The target was a MIP18 family-like domain-containing protein: MVTKEEVLEALKAVSDPEIGYDVVNLGLVYDIQINGNRVYIKMTMTAPTCPVTPWILSEAQRVVEELPGVEACDIELVWDPPWNPKMMSDEAKQALNIDY

The starting nanobody, numbered sequentially rather than by an antibody scheme: QVQLQESGGGLVQPGGSLRLSCAASGFTLSGGILSWVRQAPGEGREWVSYIRSFIDETYYADSVKGRFTIARDNVKNTLYLLMDSLKSDDTAVYYCARGIRVEGPDEGPLLFLVWGQGTQVTVSS

Backbone model:
Amino acid sequence: MVTKEEVLEALKAVSDPEIGYDVVNLGLVYDIQINGNRVYIKMTMTAPTCPVTPWILSEAQRVVEELPGVEACDIELVWDPPWNPKMMSDEAKQALNIDY
Amino acid sequence: QVQLQESGGGLVQPGGSLRLSCAASGFTLSGGILSWVRQAPGEGREWVSYIRSFIDETYYADSVKGRFTIARDNVKNTLYLLMDSLKSDDTAVYYCARGIRVEGPDEGPLLFLVWGQGTQVTVSS
């Protein structure tokens, strides 16, 4: 049976190419619900007009569906609450400041 | 590589029937929203039917309700559109697409992530 931790770890392979960090460390994964072999994810993006959004979300579906025990992954793109930089992991916040 | 490939289009007389197929490669059709979208000459794209995989429910545009049936075969990794009682208004390029739902205050539109290349359906006497 798949766990939320396994889903989160798989999602770390999916990066926002404009920022250079994965969707988990950026705080873009709002919710994960697991029902047997089915996974439902609420995700957001850093901006509503991001042109790579379809690619990021397609990759997220793919990596989760490749996990053992996952038959289907559905993602809902949500905008509430709006994303802000405080949602990033401490690791990501520190790394981006270091790049200054 | 993630791809969708439609087939089964052609020329048919009004009142006729067709079955469109959409073969997926590089992913399974068990996740997301599996959709048929059509585009008539000189017009925008119009959604026709979709399946929400998470709740296993089907939806149809009013213009095709009762005439078209969406189905999938997870063993063959293939999405189908069974079209009956075809009318000249059904003439279009039919695309298969995989997408997701966008939520918001006004129930946002579907966001389609992967598109096929399309198959032509022509309904003409």
């Amino acid at each position: 049976m798949v766990t939320k931790e396994e889903v989160l770890e798989a999602l770390k392979a999916v990066s926002d190419p404009e920022i250079g960090y994965d969707v988990v460390n950026l705080g873009l994964v709002y919710d994960i619900q697991i029902n047997g072999n089915r996974v439902y994810i609420k995700m957001t993006m850093t901006a509503p007009t991001c042109p790579v959004t379809p690619w990021i979300l397609s990759e997220a579906q793919r990596v989760v569906e490749e996990l053992p025990g996952v038959e289907a992954c559905d993602i809902e793109l949500v905008w509430d609450p709006p994303w802000n930089p405080k949602m990033m992991s401490d690791e990501a916040k520190q790394a981006l400041n270091i790049d200054y | 590589q993630v791809q969708l490939q439609e087939s089964g289009g052609g020329l048919v007389q009004p009142g006729g029937s067709l079955r469109l197929s959409c073969a997926a490669s590089g992913f399974t059709l068990s996740g997301g929203i599996l959709s048929w979208v059509r585009q008539a000459p000189g017009e925008g794209r119009e959604w026709v039917s979709y399946i929400r995989s998470f709740i296993d429910e089907t939806y149809y545009a009013d213009s095709v309700k009762g005439r078209f049936t969406i189905a999938r075969d997870n063993v063959k990794n293939t999405l189908y559109l069974l079209m009956d009682s075809l009318k000249s208004d059904d003439t279009a390029v039919y695309y298969c697409a995989r997408g997701i739902r966008v939520e918001g205050p006004d129930e946002g539109p579907l966001l389609f992530l992967v598109w096929g290349q399309g198959t032509q359906v022509t309904v003409s006497s």

All structures and binding effects described here were predicted by computer, and none was measured in a laboratory.

## Trial 1: G32S and I100F

The binder's G32, in CDR1, grazed target Q61, C73 and D74, while I100, in CDR3, rested against target L57, I75 and L77. For binding, G32S with I100F was predicted to be strongly detrimental. No reliable pose emerged. An aromatic ring may fit that aliphatic patch poorly, but either substitution could have been responsible.

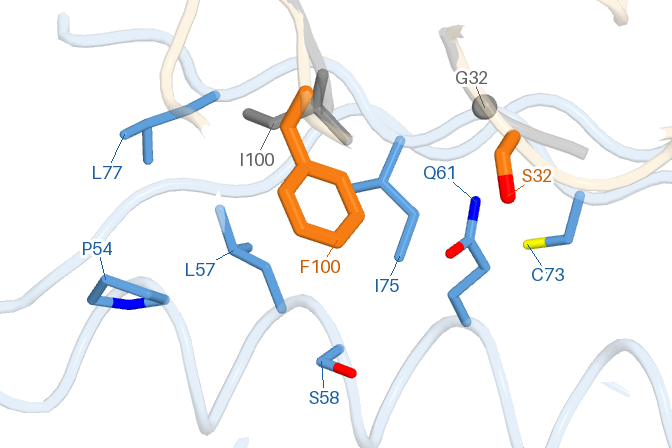
G32S and I100F near target L57, Q61 and I75, with old side chains gray, new ones orange and target residues blue. Throughout, dashed lines are the polar contacts of just the one model drawn; the discussion ignores those that don't recur across predictions.

## Trial 2: S30L and G32I

These substitutions replaced G32 and nearby S30, which brushed target E71 and A72. The pair was likely a major setback. Without a trustworthy pose there were no contacts to explain it, and the starting design remained the incumbent.

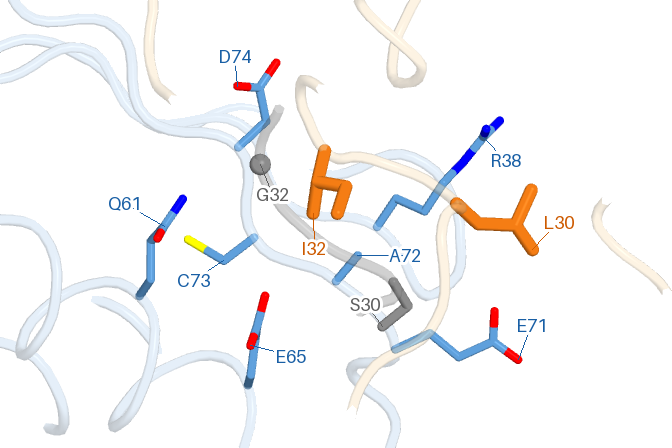
S30L and G32I near target E71, A72 and C73.

## Trial 3: R101K

In CDR3, R101 shared a backbone hydrogen bond with target L77. Relative to the incumbent, R101K seemed to favor complex formation in the prediction, and it was kept. Lysine preserved that bond and also lay against target E76. Since both residues are positive, the gain may reflect how the slimmer lysine fits beside the glutamate.

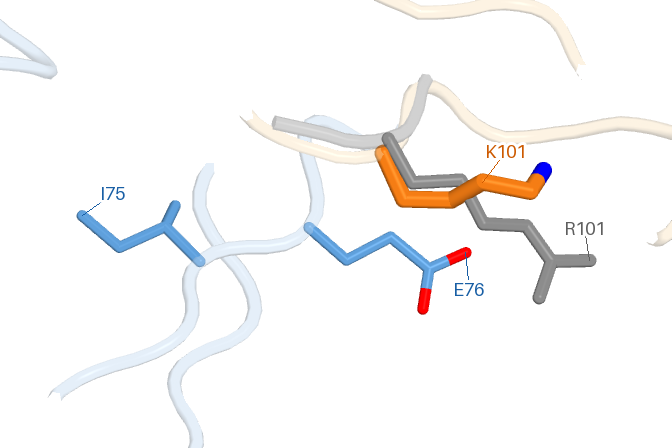
R101K beside target I75 and E76.

## Trial 4: G32R and I100M

In the new incumbent, G32 hydrogen-bonded through its backbone to target D74, and I100 still occupied the target's aliphatic patch. Predicted affinity for the G32R and I100M variant went down sharply. No dependable pose was found, so the cause stayed unresolved.

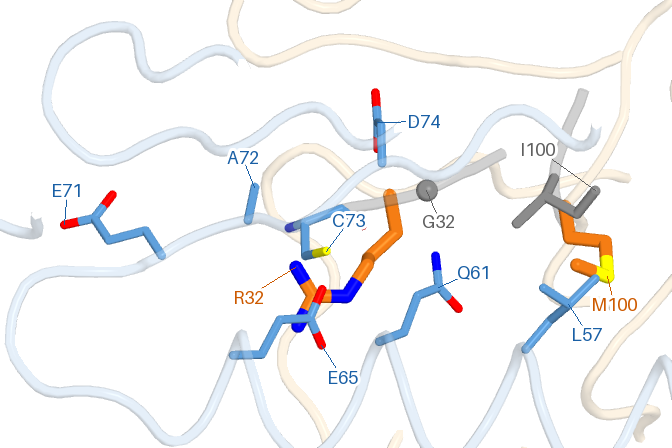
G32R and I100M laid onto the earlier design's pose, near target L57, E65 and D74.

## Trial 5: I55F

I55, in CDR2, had no consistent contact with the target. I55F likely made the nanobody a tighter binder, and it was carried forward. The phenylalanine settled against target Y40, and binder R52 gained a salt bridge to target E76. The larger ring probably reached an aromatic surface that isoleucine could not.

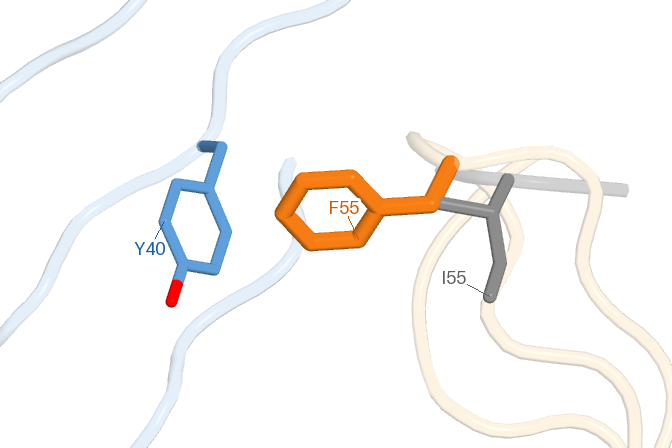
I55F beside target Y40.

## Trial 6: G32Y and I33V

In CDR1, G32 offered its backbone bond to target D74, and I33 made no lasting contact. G32Y with I33V likely gave a better binder, which became the incumbent.

Y32 lay against target A72 and C73 and hydrogen-bonded to target E65 and the C73 backbone. V33 only grazed target D74. Binder S30 gained a backbone bond to target R38, while binder F54 lost its contacts with D74. Tyrosine's combination of ring and hydroxyl plausibly suited this partly polar surface, though this trial did not separate the substitutions.

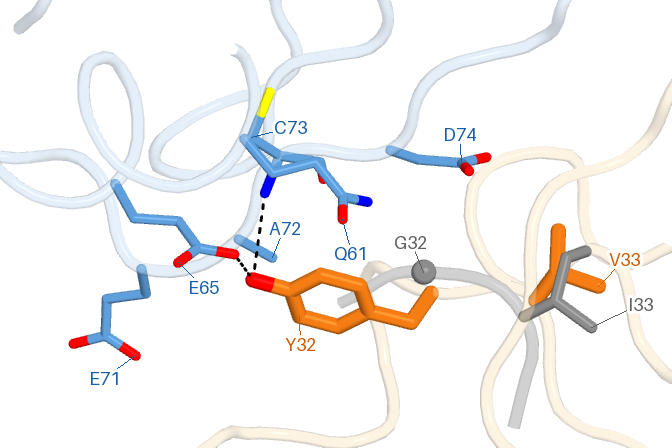
G32Y and I33V near target E65, A72, C73 and D74.

## Trial 7: Y32M and F54V

Binder Y32 spanned target E65, A72 and C73, and F54, in CDR2, covered target Q33, N35, R38, V39 and Y40. For binding, Y32M with F54V was predicted to be severely detrimental. No credible pose remained, perhaps because two broad aromatic contacts were removed together.

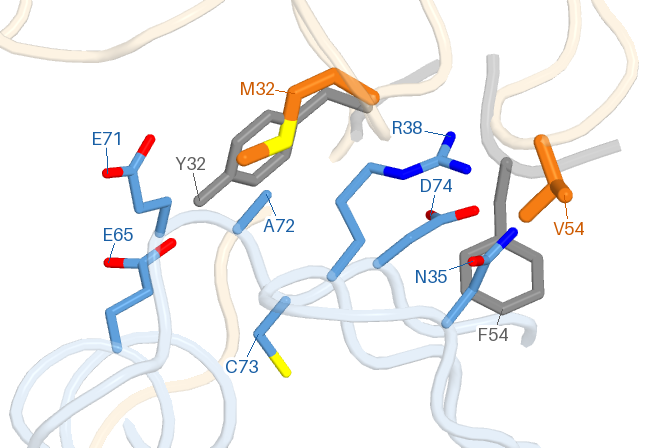
Y32M and F54V laid onto the earlier design's pose, near target N35, R38, E65 and C73.

## Trial 8: L113F

L113, in CDR3, lightly touched target P54, S58 and Q61. L113F was likely a large setback. The ring did pack against target P54, L57 and S58, and binder R52 gained a salt bridge to target D74, but binder Y32 lost its bond to the target's C73 backbone. Extra bulk against the helix may have shifted the binder at CDR1's expense.

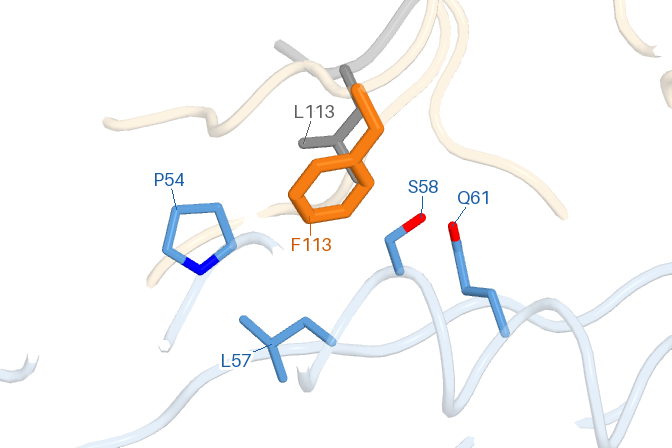
L113F beside target P54, L57, S58 and Q61.

## Trial 9: F55I

This substitution reverted binder F55, which leaned on target Y40. Relative to the incumbent, F55I seemed to disfavor the modelled complex. Isoleucine again found no steady partner, supporting the idea that the aromatic contact mattered, and F55 stayed.

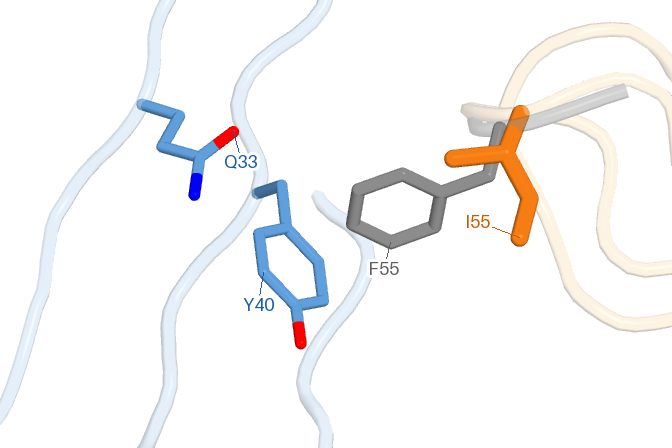
F55I near target Q33 and Y40.

## Trial 10: Y32G and F55Y

Binder Y32 engaged target E65, A72 and C73, and binder F55 met target Y40. Predicted affinity for the Y32G and F55Y variant fell steeply. G32 formed backbone bonds to target C73 and D74, while Y55 merely skimmed target R38, Y40 and D74. Other hydrogen bonds appeared, but binder S30 lost its bond to R38, and binder L111 came off target P54. The new bonds apparently could not replace the lost packing.

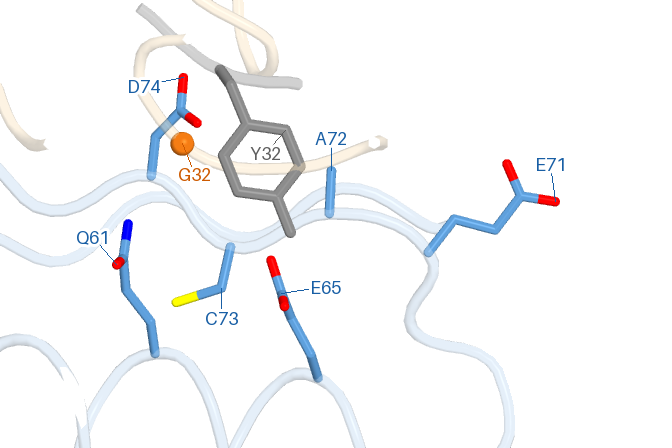
Y32G near target E65, C73 and D74.

## Trial 11: G31W and V33N

In CDR1, G31 brushed target R38, A72 and D74, and V33 just reached D74. G31W with V33N likely made the nanobody a much looser binder. W31 covered target E71 and A72, and N33 hydrogen-bonded to D74. Binder Y32 gained packing against target E65 but lost A72 and its bond to the C73 backbone, suggesting that its new neighbors had displaced it.

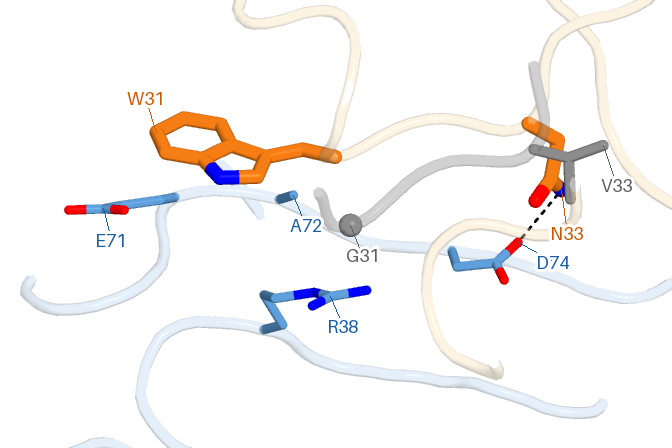
G31W and V33N near target E71, A72 and D74.

## Trial 12: T28I and D106G

T28, in CDR1, made glancing contact with target E71, and D106, in CDR3, had no steady partner on the target. T28I with D106G likely produced a better binder, and both were kept. I28 nestled against target E71 and A72, while G106 stayed uninvolved. Added hydrophobic contact could explain the gain, but so could a more flexible CDR3 or less negative charge near an acidic site.

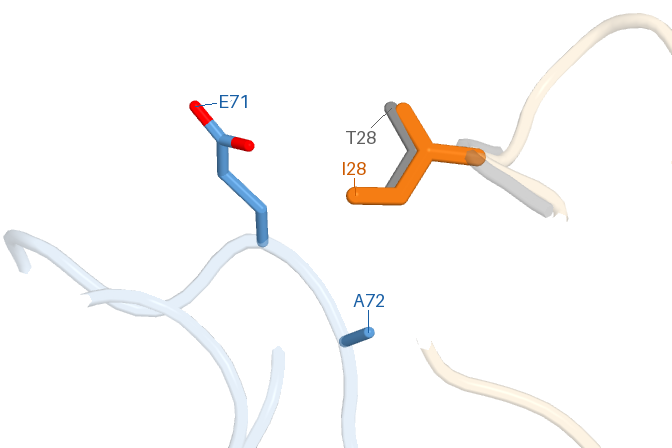
T28I beside target E71 and A72.

## Trial 13: I28V and G31I

Binder I28 sat on target E71 and A72, and binder G31 grazed target R38, A72, C73 and D74. For binding, I28V with G31I was predicted to be highly detrimental. V28 only brushed target E65. I31 pressed against target E65, E71, A72 and C73 and made a backbone bond to C73, while binder Y32 lost its hold on A72 and C73. As with tryptophan, a side chain at position 31 seemed to compete for the tyrosine's surface.

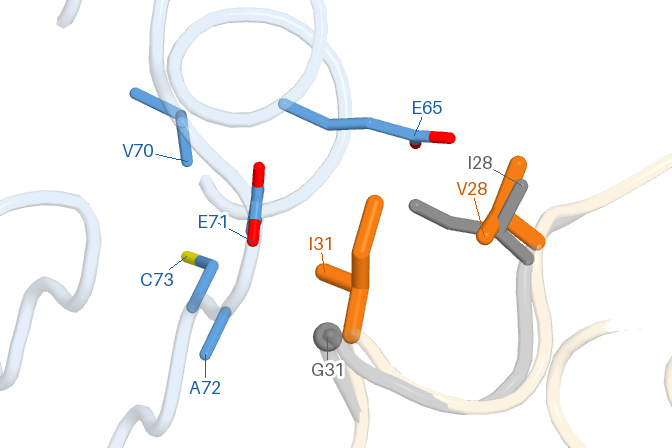
I28V and G31I near target E65, E71, A72 and C73, with the old binder laid onto the new pose.

## Trial 14: Y32G

This substitution alone removed the binder side chain that contacted target E65, A72 and C73. Y32G was likely a setback. Glycine again made backbone bonds to target C73 and D74, and binder S30 and S53 gained hydrogen bonds, but binder I28 slipped off A72. This pointed to a contribution from the tyrosine itself. The larger drop in trial 10 suggested that F55Y also carried a cost, although the backgrounds differed.

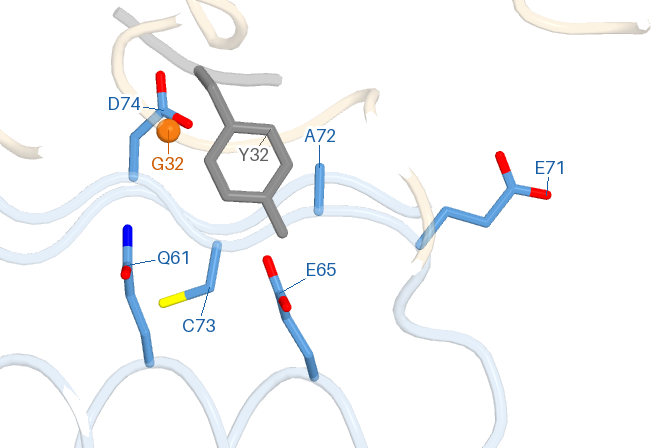
Y32G near target E65, A72, C73 and D74.

## Trial 15: E103F

In CDR3, E103 shared a backbone bond with target L77, rested on V78 and hydrogen-bonded to the backbone of W79 and D80, despite D80's nearby negative charge. Predicted affinity for the E103F variant went down. Phenylalanine kept the L77 and V78 contacts but lost the bonds to W79 and D80, which probably outweighed any relief from repulsion.

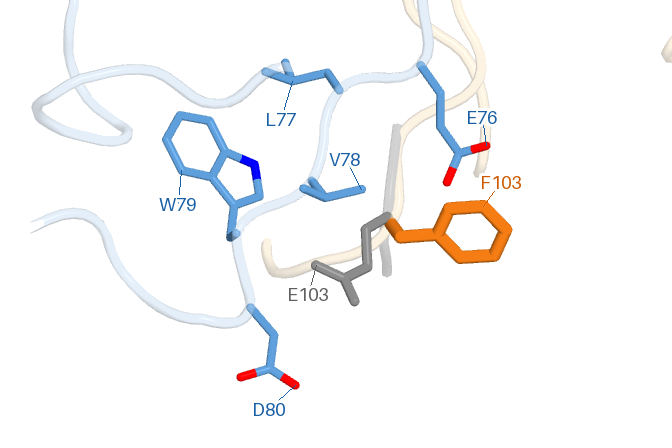
E103F near target L77, V78, W79 and D80.

## Trial 16: S53E and F54V

In CDR2, S53 had no stable target contact, while F54 spread over target Q33, N35, R38, V39 and Y40. Relative to the incumbent, S53E with F54V seemed to strongly disfavor the modelled complex. E53 formed a salt bridge with target R38, but V54 made no steady contact, and binder F55 and I28 lost target Y40 and A72, respectively. A salt bridge was apparently a poor trade for that packing.

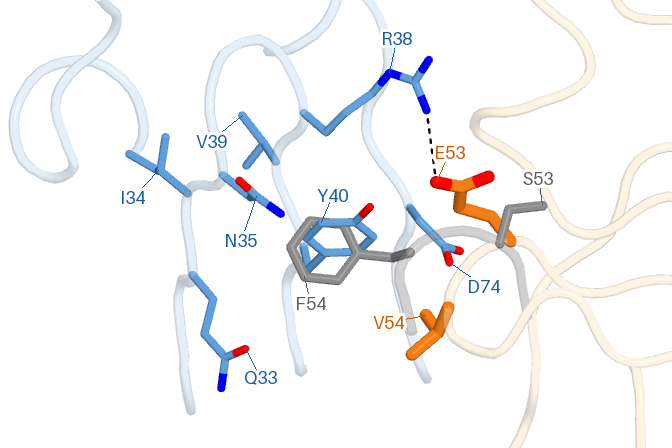
S53E and F54V near target Q33, N35, R38 and Y40.

## The resulting design

The best design came from trial 12 and carried T28I, G32Y, I33V, I55F, R101K and D106G. It was predicted to bind far better than the start, with a confidently modelled interface.

Its sequence: QVQLQESGGGLVQPGGSLRLSCAASGFILSGYVLSWVRQAPGEGREWVSYIRSFFDETYYADSVKGRFTIARDNVKNTLYLLMDSLKSDDTAVYYCARGIKVEGPGEGPLLFLVWGQGTQVTVSS

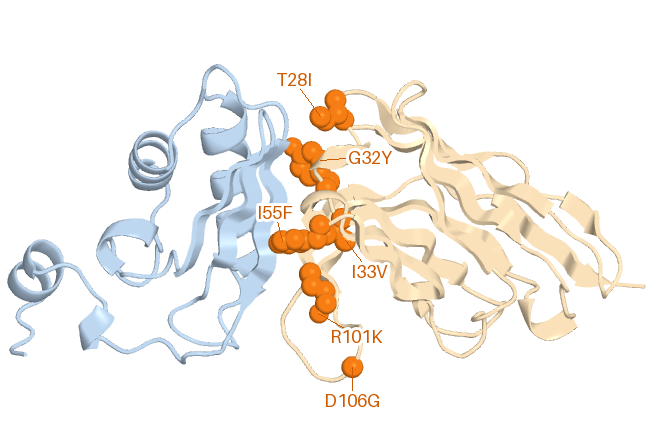
The final complex, with the target pale blue, the binder pale orange and side chains that differ from the start as orange spheres.

## What the target wants

The predictions favored aromatic residues against the target's strands: tyrosine at binder position 32 for target A72, C73 and nearby E65, and phenylalanines at 54 and 55 for the surface around target R38 and Y40. Isoleucine at 28 added packing on target E71 and A72, although positions 28 and 54 were never changed alone.

Binder R52 and K101 supplied positive charge beside target E76. In CDR3, the favored arrangement paired the backbone with target L77, used glutamate at 103 to bond to the target backbone, and placed aliphatic residues at 100, 102, 111 and 113 against target P54, L57, I75 and L77.

The predictions disfavored phenylalanine at binder positions 103 and 113, along with the paired substitutions that enlarged G31, shrank F54 or replaced I100. New contacts did not pay when they came at the expense of the binder's Y32, F54 or F55.